The target was a DUF192 domain-containing protein from Paraburkholderia.

Target sequence: MRARLVHRGEPTRIVVEVADKAIERMRGLLGRSRLDDDRALWLEPCNAVHTFGMRFPIDVVFIDRRGSVLSIHRNVARGRVLFCWRARAVLELCADAAQALRIEVGGKLVWRALT

Starting binder sequence: EEEEEEEEEELANFEINFSLDKGDKRKFVKKLAEAISRAAKLAARARGKSKEDREMLIRGYEQLVEILAAALEMIEEAEEQ

This is the structural model for those sequences.
């Protein structure tokens, strides 16, 4: 499902693919040489991710059930496992996008479905 | 009591690096197995948590097991080559 990423109540230029199956979501990135800087993956429900076999670094953002940012992991290389048990969603962006959007711990991230 | 809360906090957020260097594979699997064991203990002790929080602890355990399986498959494929 495609959606507009909303940060602190303001729509961003980012279109997220919202997915609820962690294995299929991770497979969606494994075959790519890059992720477009206006696209992202929103994994929900999710509190663990891995980057095995990834060809490019990504930013990983853990988000709680209220949409609050719990942690931000920048330029995550391949071969990592990240876990945040309080997280209910994970946002995966191209590297440096979290900084460009000024995403901060305690900020609010949600999405709005595209009609 | 406080020790249980500290164990919960230690599991709450972690990052495990998996390098393609052969020495790191064994350490990575050991660390991931330890994290899975902690997740299982937390899920078993989740009486004071909401239904939703209990479900996410169980999901975290399941996701970590799936990640371990994926890592072992990658190791086996690399060793066959």
């Amino acid at each position: 499902m495609r959606a507009r990423l909303v940060h602190r109540g303001e729509p961003t230029r980012i279109v997220v693919e919202v997915a609820d199956k962690a294995i299929e979501r991770m497979r969606g990135l494994l075959g790519r040489s890059r992720l477009d800087d206006d696209r992202a993956l929103w994994l929900e429900p999710c509190n663990a991710v891995h980057t095995f076999g990834m060809r490019f670094p990504i930013d990983v953002v853990f988000i709680d059930r209220r949409g609050s940012v719990l942690s931000i992991h920048r330029n995550v290389a391949r071969g990592r496992v990240l876990f945040c048990w309080r997280a209910r969603a994970v946002l995966e962006l191209c590297a440096d996008a979290a900084q460009a959007l000024r995403i901060e711990v305690g900020g609010k991230l949600v999405w709005r479905a595209l009609t | 009591e406080e020790e249980e809360e500290e164990e919960e906090e230690e599991l709450a957020n972690f990052e495990i690096n998996f390098s393609l260097d052969k020495g790191d594979k064994r350490k990575f699997v050991k660390k991931l197995a330890e994290a899975i064991s902690r997740a299982a203990k937390l899920a078993a002790r989740a009486r004071g948590k909401s239904k939703e929080d209990r479900e996410m602890l169980i999901r975290g355990y399941e996701q970590l097991v799936e990640i371990l399986a994926a890592a072992l498959e990658m190791i086996e494929e690399a060793e066959e080559q």

Every structure and every verdict on binding below came from computation, not from experiment.

The first trial made p.Asn17Asp in the binder's strand, where the asparagine lay against target Arg80 and hydrogen-bonded to it. The variant was a poorer predicted binder, so the starting design remained the parent, the best design so far. No reliable pose emerged, leaving it unexplained why an acid fared badly beside an arginine.

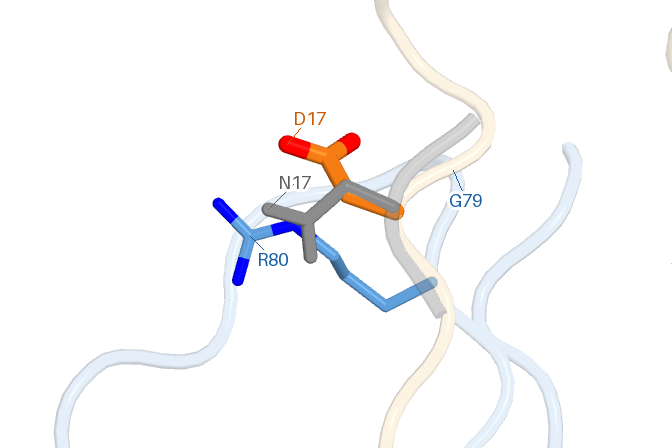
Binder p.Asn17Asp beside target Gly79 and Arg80, with the old side chain in gray, the new one in orange and target residues in blue. Only one of the repeated predictions is pictured each time, with dashes for its possible hydrogen bonds; the text goes by what most predictions agree on, which may be fewer bonds.

The second trial combined p.Phe28His in helix 2 with p.Ala71Asp in helix 3. Both original residues touched target Phe52, and Phe28 also reached target Val81. Predicted binding fell sharply, and the parent was kept. The variant could not be placed with confidence, but polar groups probably suited this hydrophobic patch poorly.

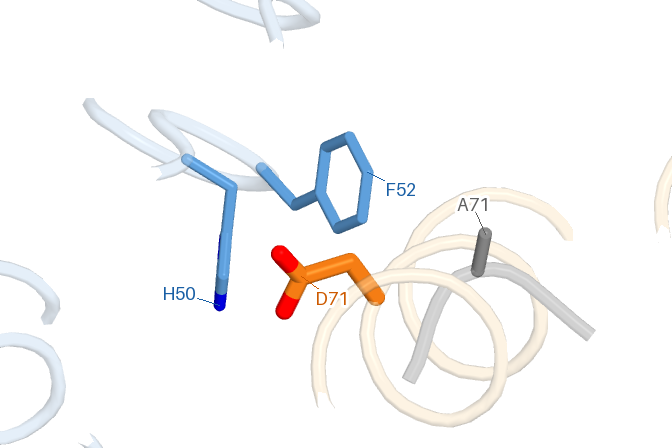
Binder p.Ala71Asp near target His50 and Phe52, with the variant overlaid on the earlier design's pose.

The third trial introduced p.Ala35Leu in helix 2 and p.Met56Asn in helix 3. Ala35 had no consistent target contact, whereas Met56 rested on target Asn47 and Arg88, its backbone bonding to Asn47. This design was predicted to bind more tightly and became the parent. Leu35 reached target Phe83, while Asn56 kept the Asn47 bond, met target Trp85 and bonded to the backbone of target Arg86. Better coverage of the aromatic rings may have helped, though neither replacement could be credited alone.

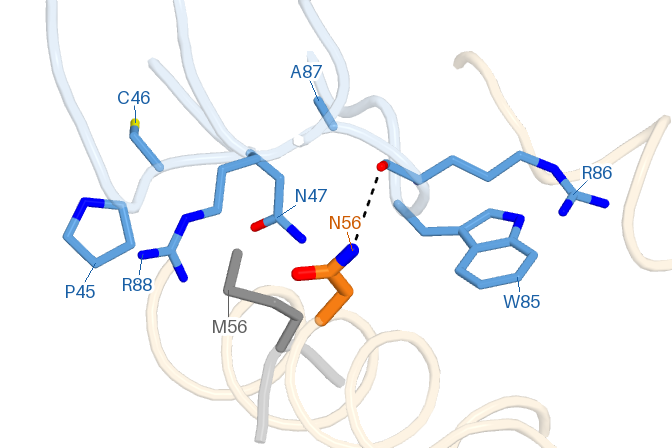
Binder p.Met56Asn among target Asn47, Trp85, Arg86 and Arg88.

In the fourth trial, p.Phe14Val altered a strand residue whose backbone paired with that of target Phe83. It came out ahead in the prediction and was carried forward. Valine preserved the pairing and packed against the Phe83 side chain, while binder Leu11 gained a backbone bond to target Trp85 and binder Asn13 a hydrogen bond to target His73. A compact, strand-favoring residue probably let this edge settle more snugly.

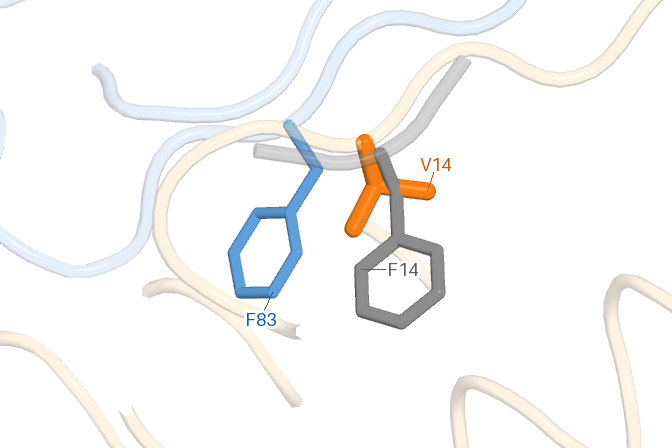
Binder p.Phe14Val next to target Phe83.

The fifth trial paired p.Leu20Met, at a loop residue that grazed target Arg78, with p.Arg59Tyr in helix 3, where the arginine lay on target Pro45 near the like charge of target Arg88. The pair was predicted to diminish binding and was dropped. Met20 made no lasting contact. Tyr59 touched target Pro45 and Cys46 and bonded to the Pro45 backbone, but binder Gln63 lost its own bond there, as did binder Gly60 with target Asn47. Those losses may have outweighed the relief of charge repulsion.

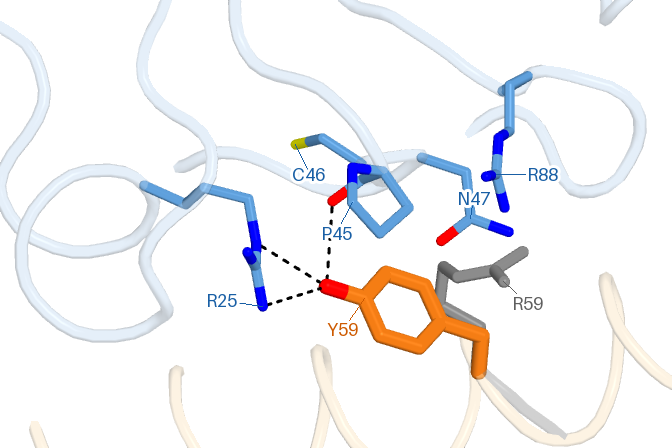
Binder p.Arg59Tyr near target Pro45, Cys46, Asn47 and Arg88.

The sixth trial made p.Leu35Ala and p.Met74Arg, at helical positions that contacted target Phe83 and Phe52, respectively. The result was a much poorer predicted binder and was set aside. Ala35 no longer reached the target, binder Glu8 lost its hold on target Trp85 and Arg86, and Arg74 still lay on Phe52. Either the missing bulk or the new charge beside a hydrophobic ring could have been responsible.

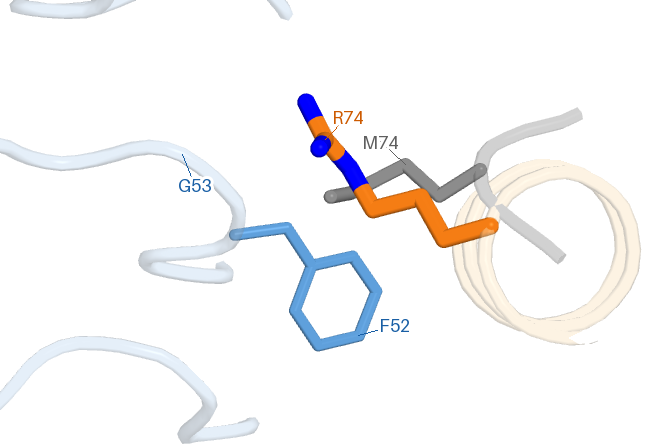
Binder p.Met74Arg beside target Phe52 and Gly53.

The seventh trial revisited p.Asn17Asp, now with p.Ala71Gly. Asn17 was hydrogen-bonded to target Arg80, and Ala71 sat against target Phe52. The combination was predicted to boost binding, and both replacements entered the parent. Asp17 formed a salt bridge with Arg80, while Gly71 only skimmed Phe52. Elsewhere, binder Glu15, Phe18 and Ala39 gained contacts with target His73, Val81 and Phe83, respectively. Since Asp17 alone had fared worse in the starting design, any benefit from its charge apparently depended on Gly71 or the intervening replacements.

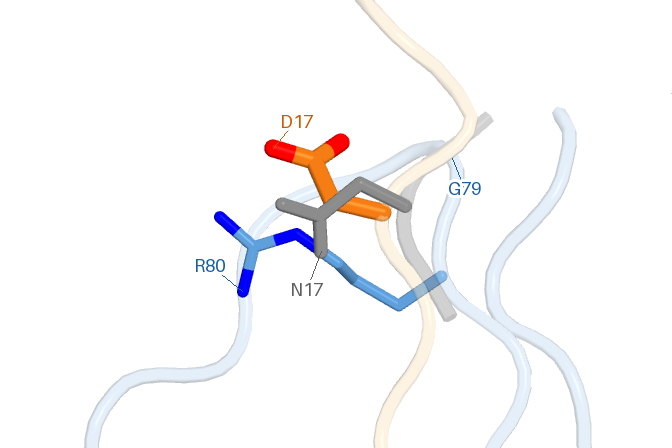
Binder p.Asn17Asp alongside target Gly79 and Arg80.

The eighth trial joined p.Val14Ala to p.Glu52His. Val14 paired with and packed against target Phe83, while Glu52, in helix 3, touched target Arg65 and formed a salt bridge with target Arg66. The variant came out behind in the prediction and was not retained. Ala14 kept only the backbone pairing, and His52 only the Arg65 contact, so lost packing and lost charge attraction were both plausible causes.

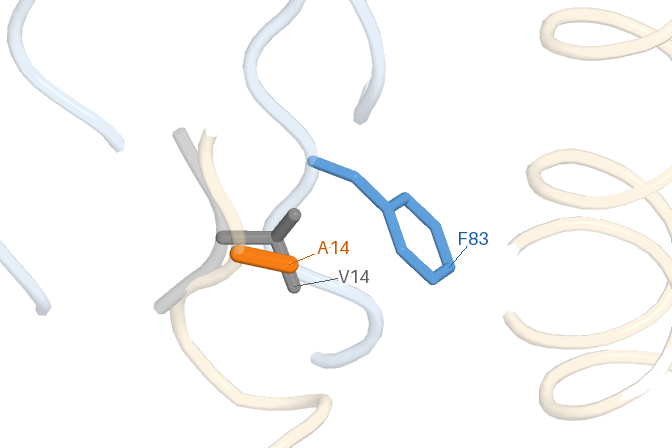
Binder p.Val14Ala next to target Phe83.

In the ninth trial, p.Leu11Ala accompanied p.Glu52Leu. Leu11, in helix 1, lay against target Phe83 and Trp85 and shared a backbone bond with the latter; Glu52 engaged target Arg65 and Arg66. This design was predicted to bind far more weakly, and the parent stood. Ala11 scarcely reached Trp85, Leu52 lost the salt bridge, and binder Glu8 let go of target Trp85 and Arg86. Helix 1 seemed to have lost its anchorage, although the two replacements could not be separated.

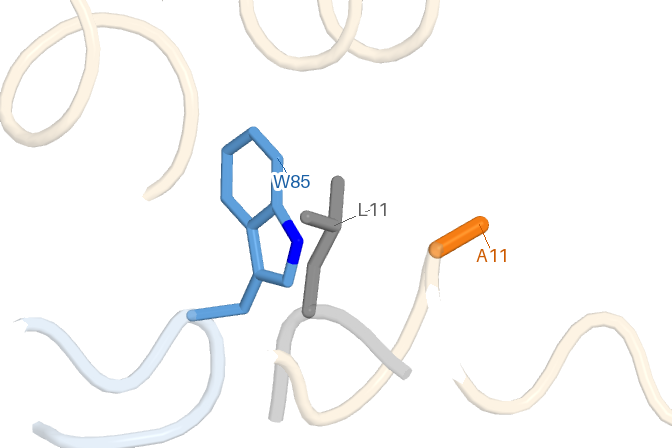
Binder p.Leu11Ala near target Trp85, with the old binder overlaid on the new pose.

The tenth trial made p.Ala12Val in helix 1 and p.Gly60Thr in helix 3. Ala12 lightly brushed target Ser71 and Phe83 through Trp85, and Gly60 made glancing contact with target Asn47 and Phe83. The pair came out far behind in the prediction and was discarded. Val12 remained peripheral, while Thr60 bonded to Asn47 and pressed on Phe83 and Trp85. Binder Glu8 and Leu11 lost their backbone bonds to Trp85, suggesting that added bulk had displaced helix 1.

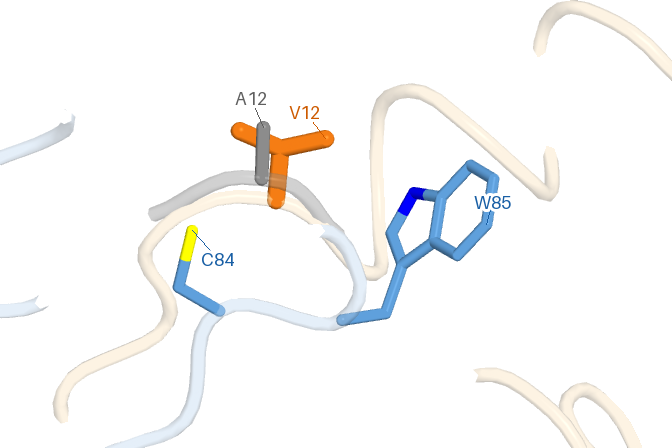
Binder p.Ala12Val beside target Cys84 and Trp85.

The eleventh trial, p.Asp17Glu, lengthened the strand residue that formed a salt bridge with target Arg80. Predicted binding was essentially unchanged, and the parent kept its aspartate. Glutamate preserved both the bridge and the packing, so the flexible arginine seemed able to accommodate either acid.

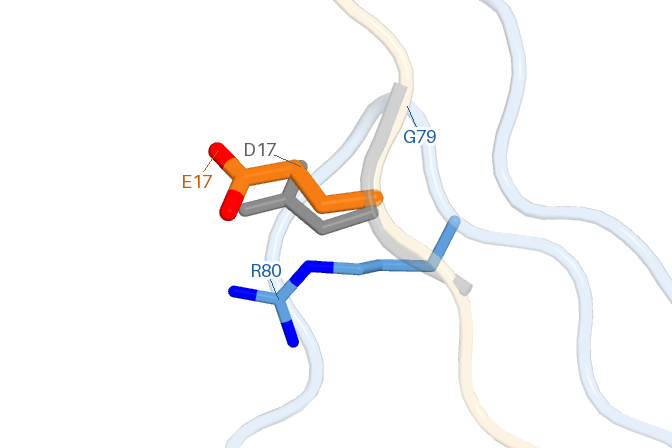
Binder p.Asp17Glu beside target Gly79 and Arg80.

The twelfth trial made p.Ser19Gly in the loop, where serine only brushed target Arg78 and Gly79. The variant was about level in the prediction and was not adopted. Glycine still grazed Gly79, and the serine side chain had probably contributed little.

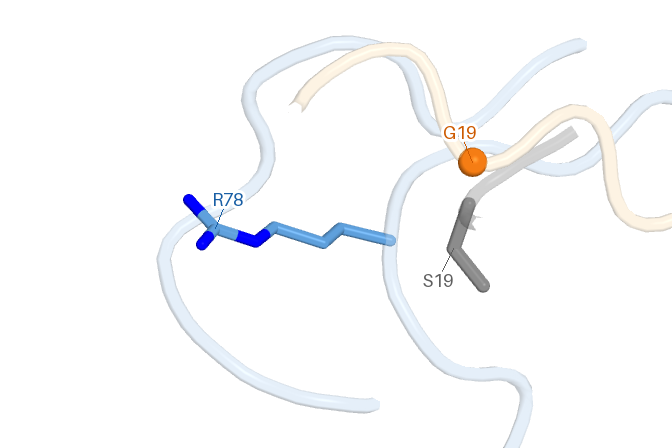
Binder p.Ser19Gly near target Arg78.

The thirteenth trial combined p.Leu11Ile, at the residue resting on target Phe83 and Trp85, with p.Glu52Lys, at the partner of target Arg65 and Arg66. The variant was predicted to bind more weakly, leaving the parent in place. Ile11 touched both rings but lost the backbone bond to Trp85, and binder Val14 stopped packing on Phe83. Lys52 stayed against Arg65 without the Arg66 bridge. Altered branching and a positive charge among arginines were both possible penalties.

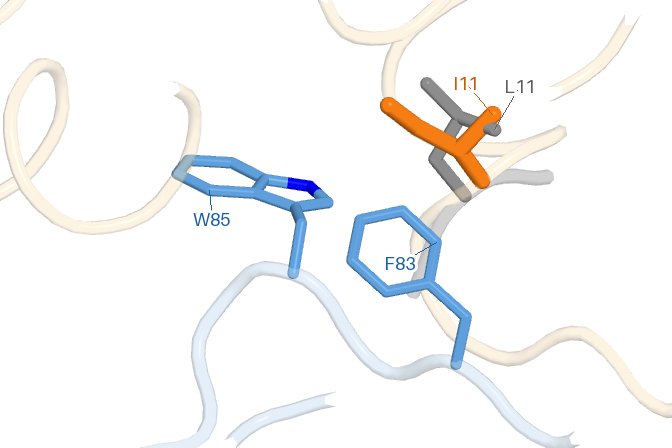
Binder p.Leu11Ile against target Phe83 and Trp85.

In the fourteenth trial, p.Ala39Val enlarged a helix 2 residue that touched target Phe83. This gave a better predicted binder, which became the parent. Valine had the same partner, so its extra methyl groups presumably filled the space against the ring more completely.

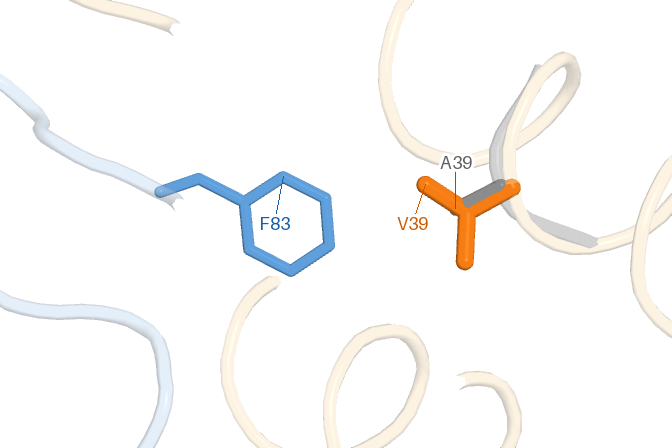
Binder p.Ala39Val against target Phe83.

The fifteenth trial changed that same neighbor of target Phe83 with p.Val39Glu. The replacement was predicted to diminish binding greatly, and valine was retained. Glu39 still touched the ring, but binder Val14 no longer packed on it, and binder Glu8 and Leu11 lost their backbone bonds to target Trp85. A longer, charged side chain probably disrupted the hydrophobic cluster.

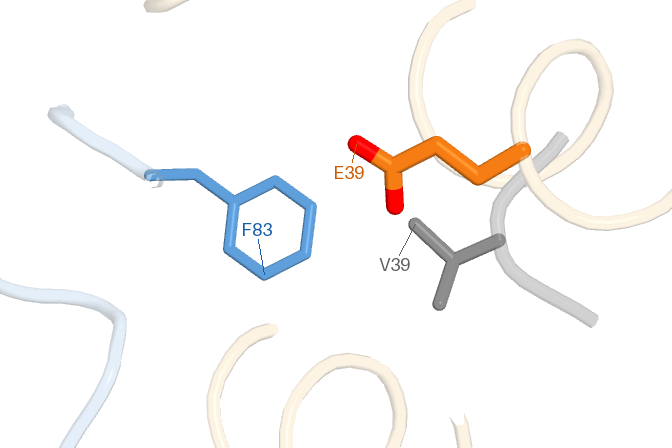
Binder p.Val39Glu against target Phe83.

The sixteenth trial made p.Arg59Trp, where the arginine lay on target Pro45 and Asn47, close to target Arg88. It came out behind in the prediction, and the parent was kept. Trp59 covered target Pro45 and Cys46, but binder Gly60 lost its bond to Asn47, and binder Gln63 its bonds to the backbone of target Pro45 and Ala48. As with tyrosine, a rigid ring appeared to disturb the neighboring hydrogen bonds.

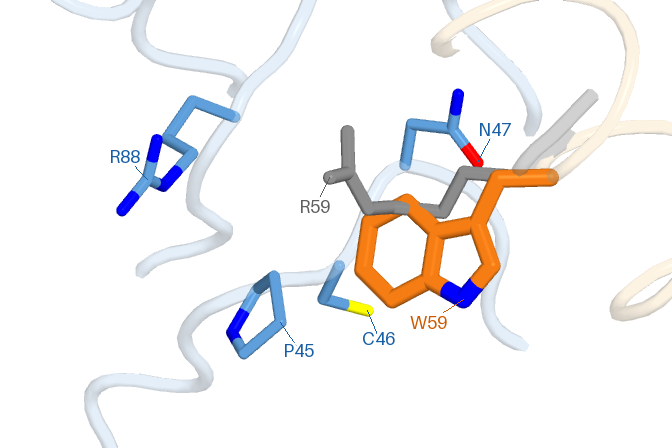
Binder p.Arg59Trp near target Pro45, Cys46, Asn47 and Arg88.

The seventeenth trial paired p.Val39Ser, beside target Phe83, with p.Ile67Tyr in helix 3, where isoleucine nestled among target Ala48, Val49, His50, Phe52 and Val81. The variant was a far poorer predicted binder and was not taken up. Ser39 still touched Phe83. Tyr67 bonded to the backbone of Ala48 and Val49 but lost Phe52, and binder Gly60, Gln63 and Leu64 each lost a contact. Polarity at position 39, crowding at 67, or both may have been to blame.

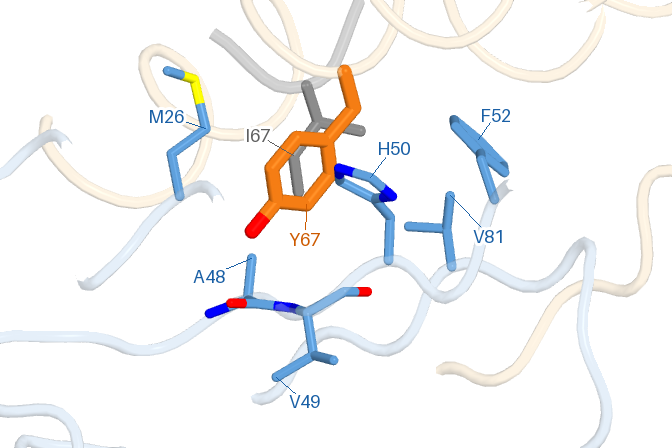
Binder p.Ile67Tyr among target Ala48, Val49, His50, Phe52 and Val81.

The best design overall came from the fourteenth trial and carried p.Phe14Val, p.Asn17Asp, p.Ala35Leu, p.Ala39Val, p.Met56Asn and p.Ala71Gly. It was predicted to bind far more tightly than the starting design, with a confidently modelled interface.

Final binder sequence: EEEEEEEEEELANVEIDFSLDKGDKRKFVKKLAELISRVAKLAARARGKSKEDRENLIRGYEQLVEILAAGLEMIEEAEEQ

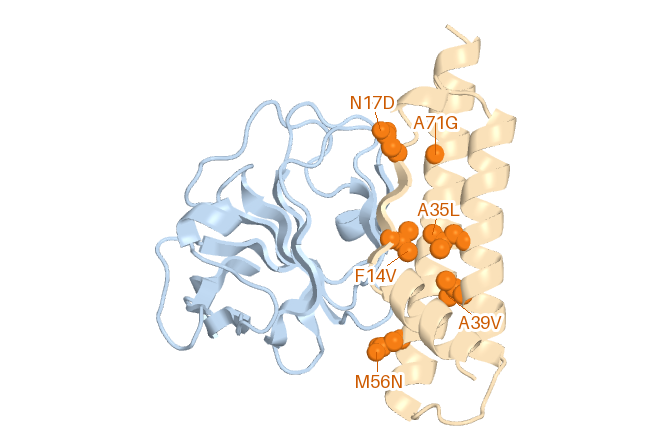
The whole final complex, with the target in pale blue, the binder in pale orange and side chains that differ from the start as orange spheres.

The predictions favored a binder whose backbone at Val14, Ile16 and Phe18 paired with target Phe83, Val81 and Gly79, extended by backbone bonds from binder Glu8 and Leu11 to target Trp85. Around target Phe83 and Trp85 they favored moderate aliphatic side chains, with the clearest evidence for valine at binder positions 14 and 39. Target Phe52 was covered by the hydrophobic binder residues Phe18, Phe28, Ile67 and Met74. Acids suited the surrounding arginines: binder Glu8 and Glu9 met target Arg86, binder Glu15 and either acid at 17 met target Arg80, and binder Glu52 met target Arg66. Binder Asn56, Gly60 and Gln63 supplied hydrogen bonds around target Asn47.

The predictions disfavored a charge at binder position 39 and aromatic rings at 59. On the weaker evidence of paired replacements, they also argued against polar residues facing target Phe52, added bulk at binder positions 12, 60 and 67, and giving up binder Leu11 or Glu52.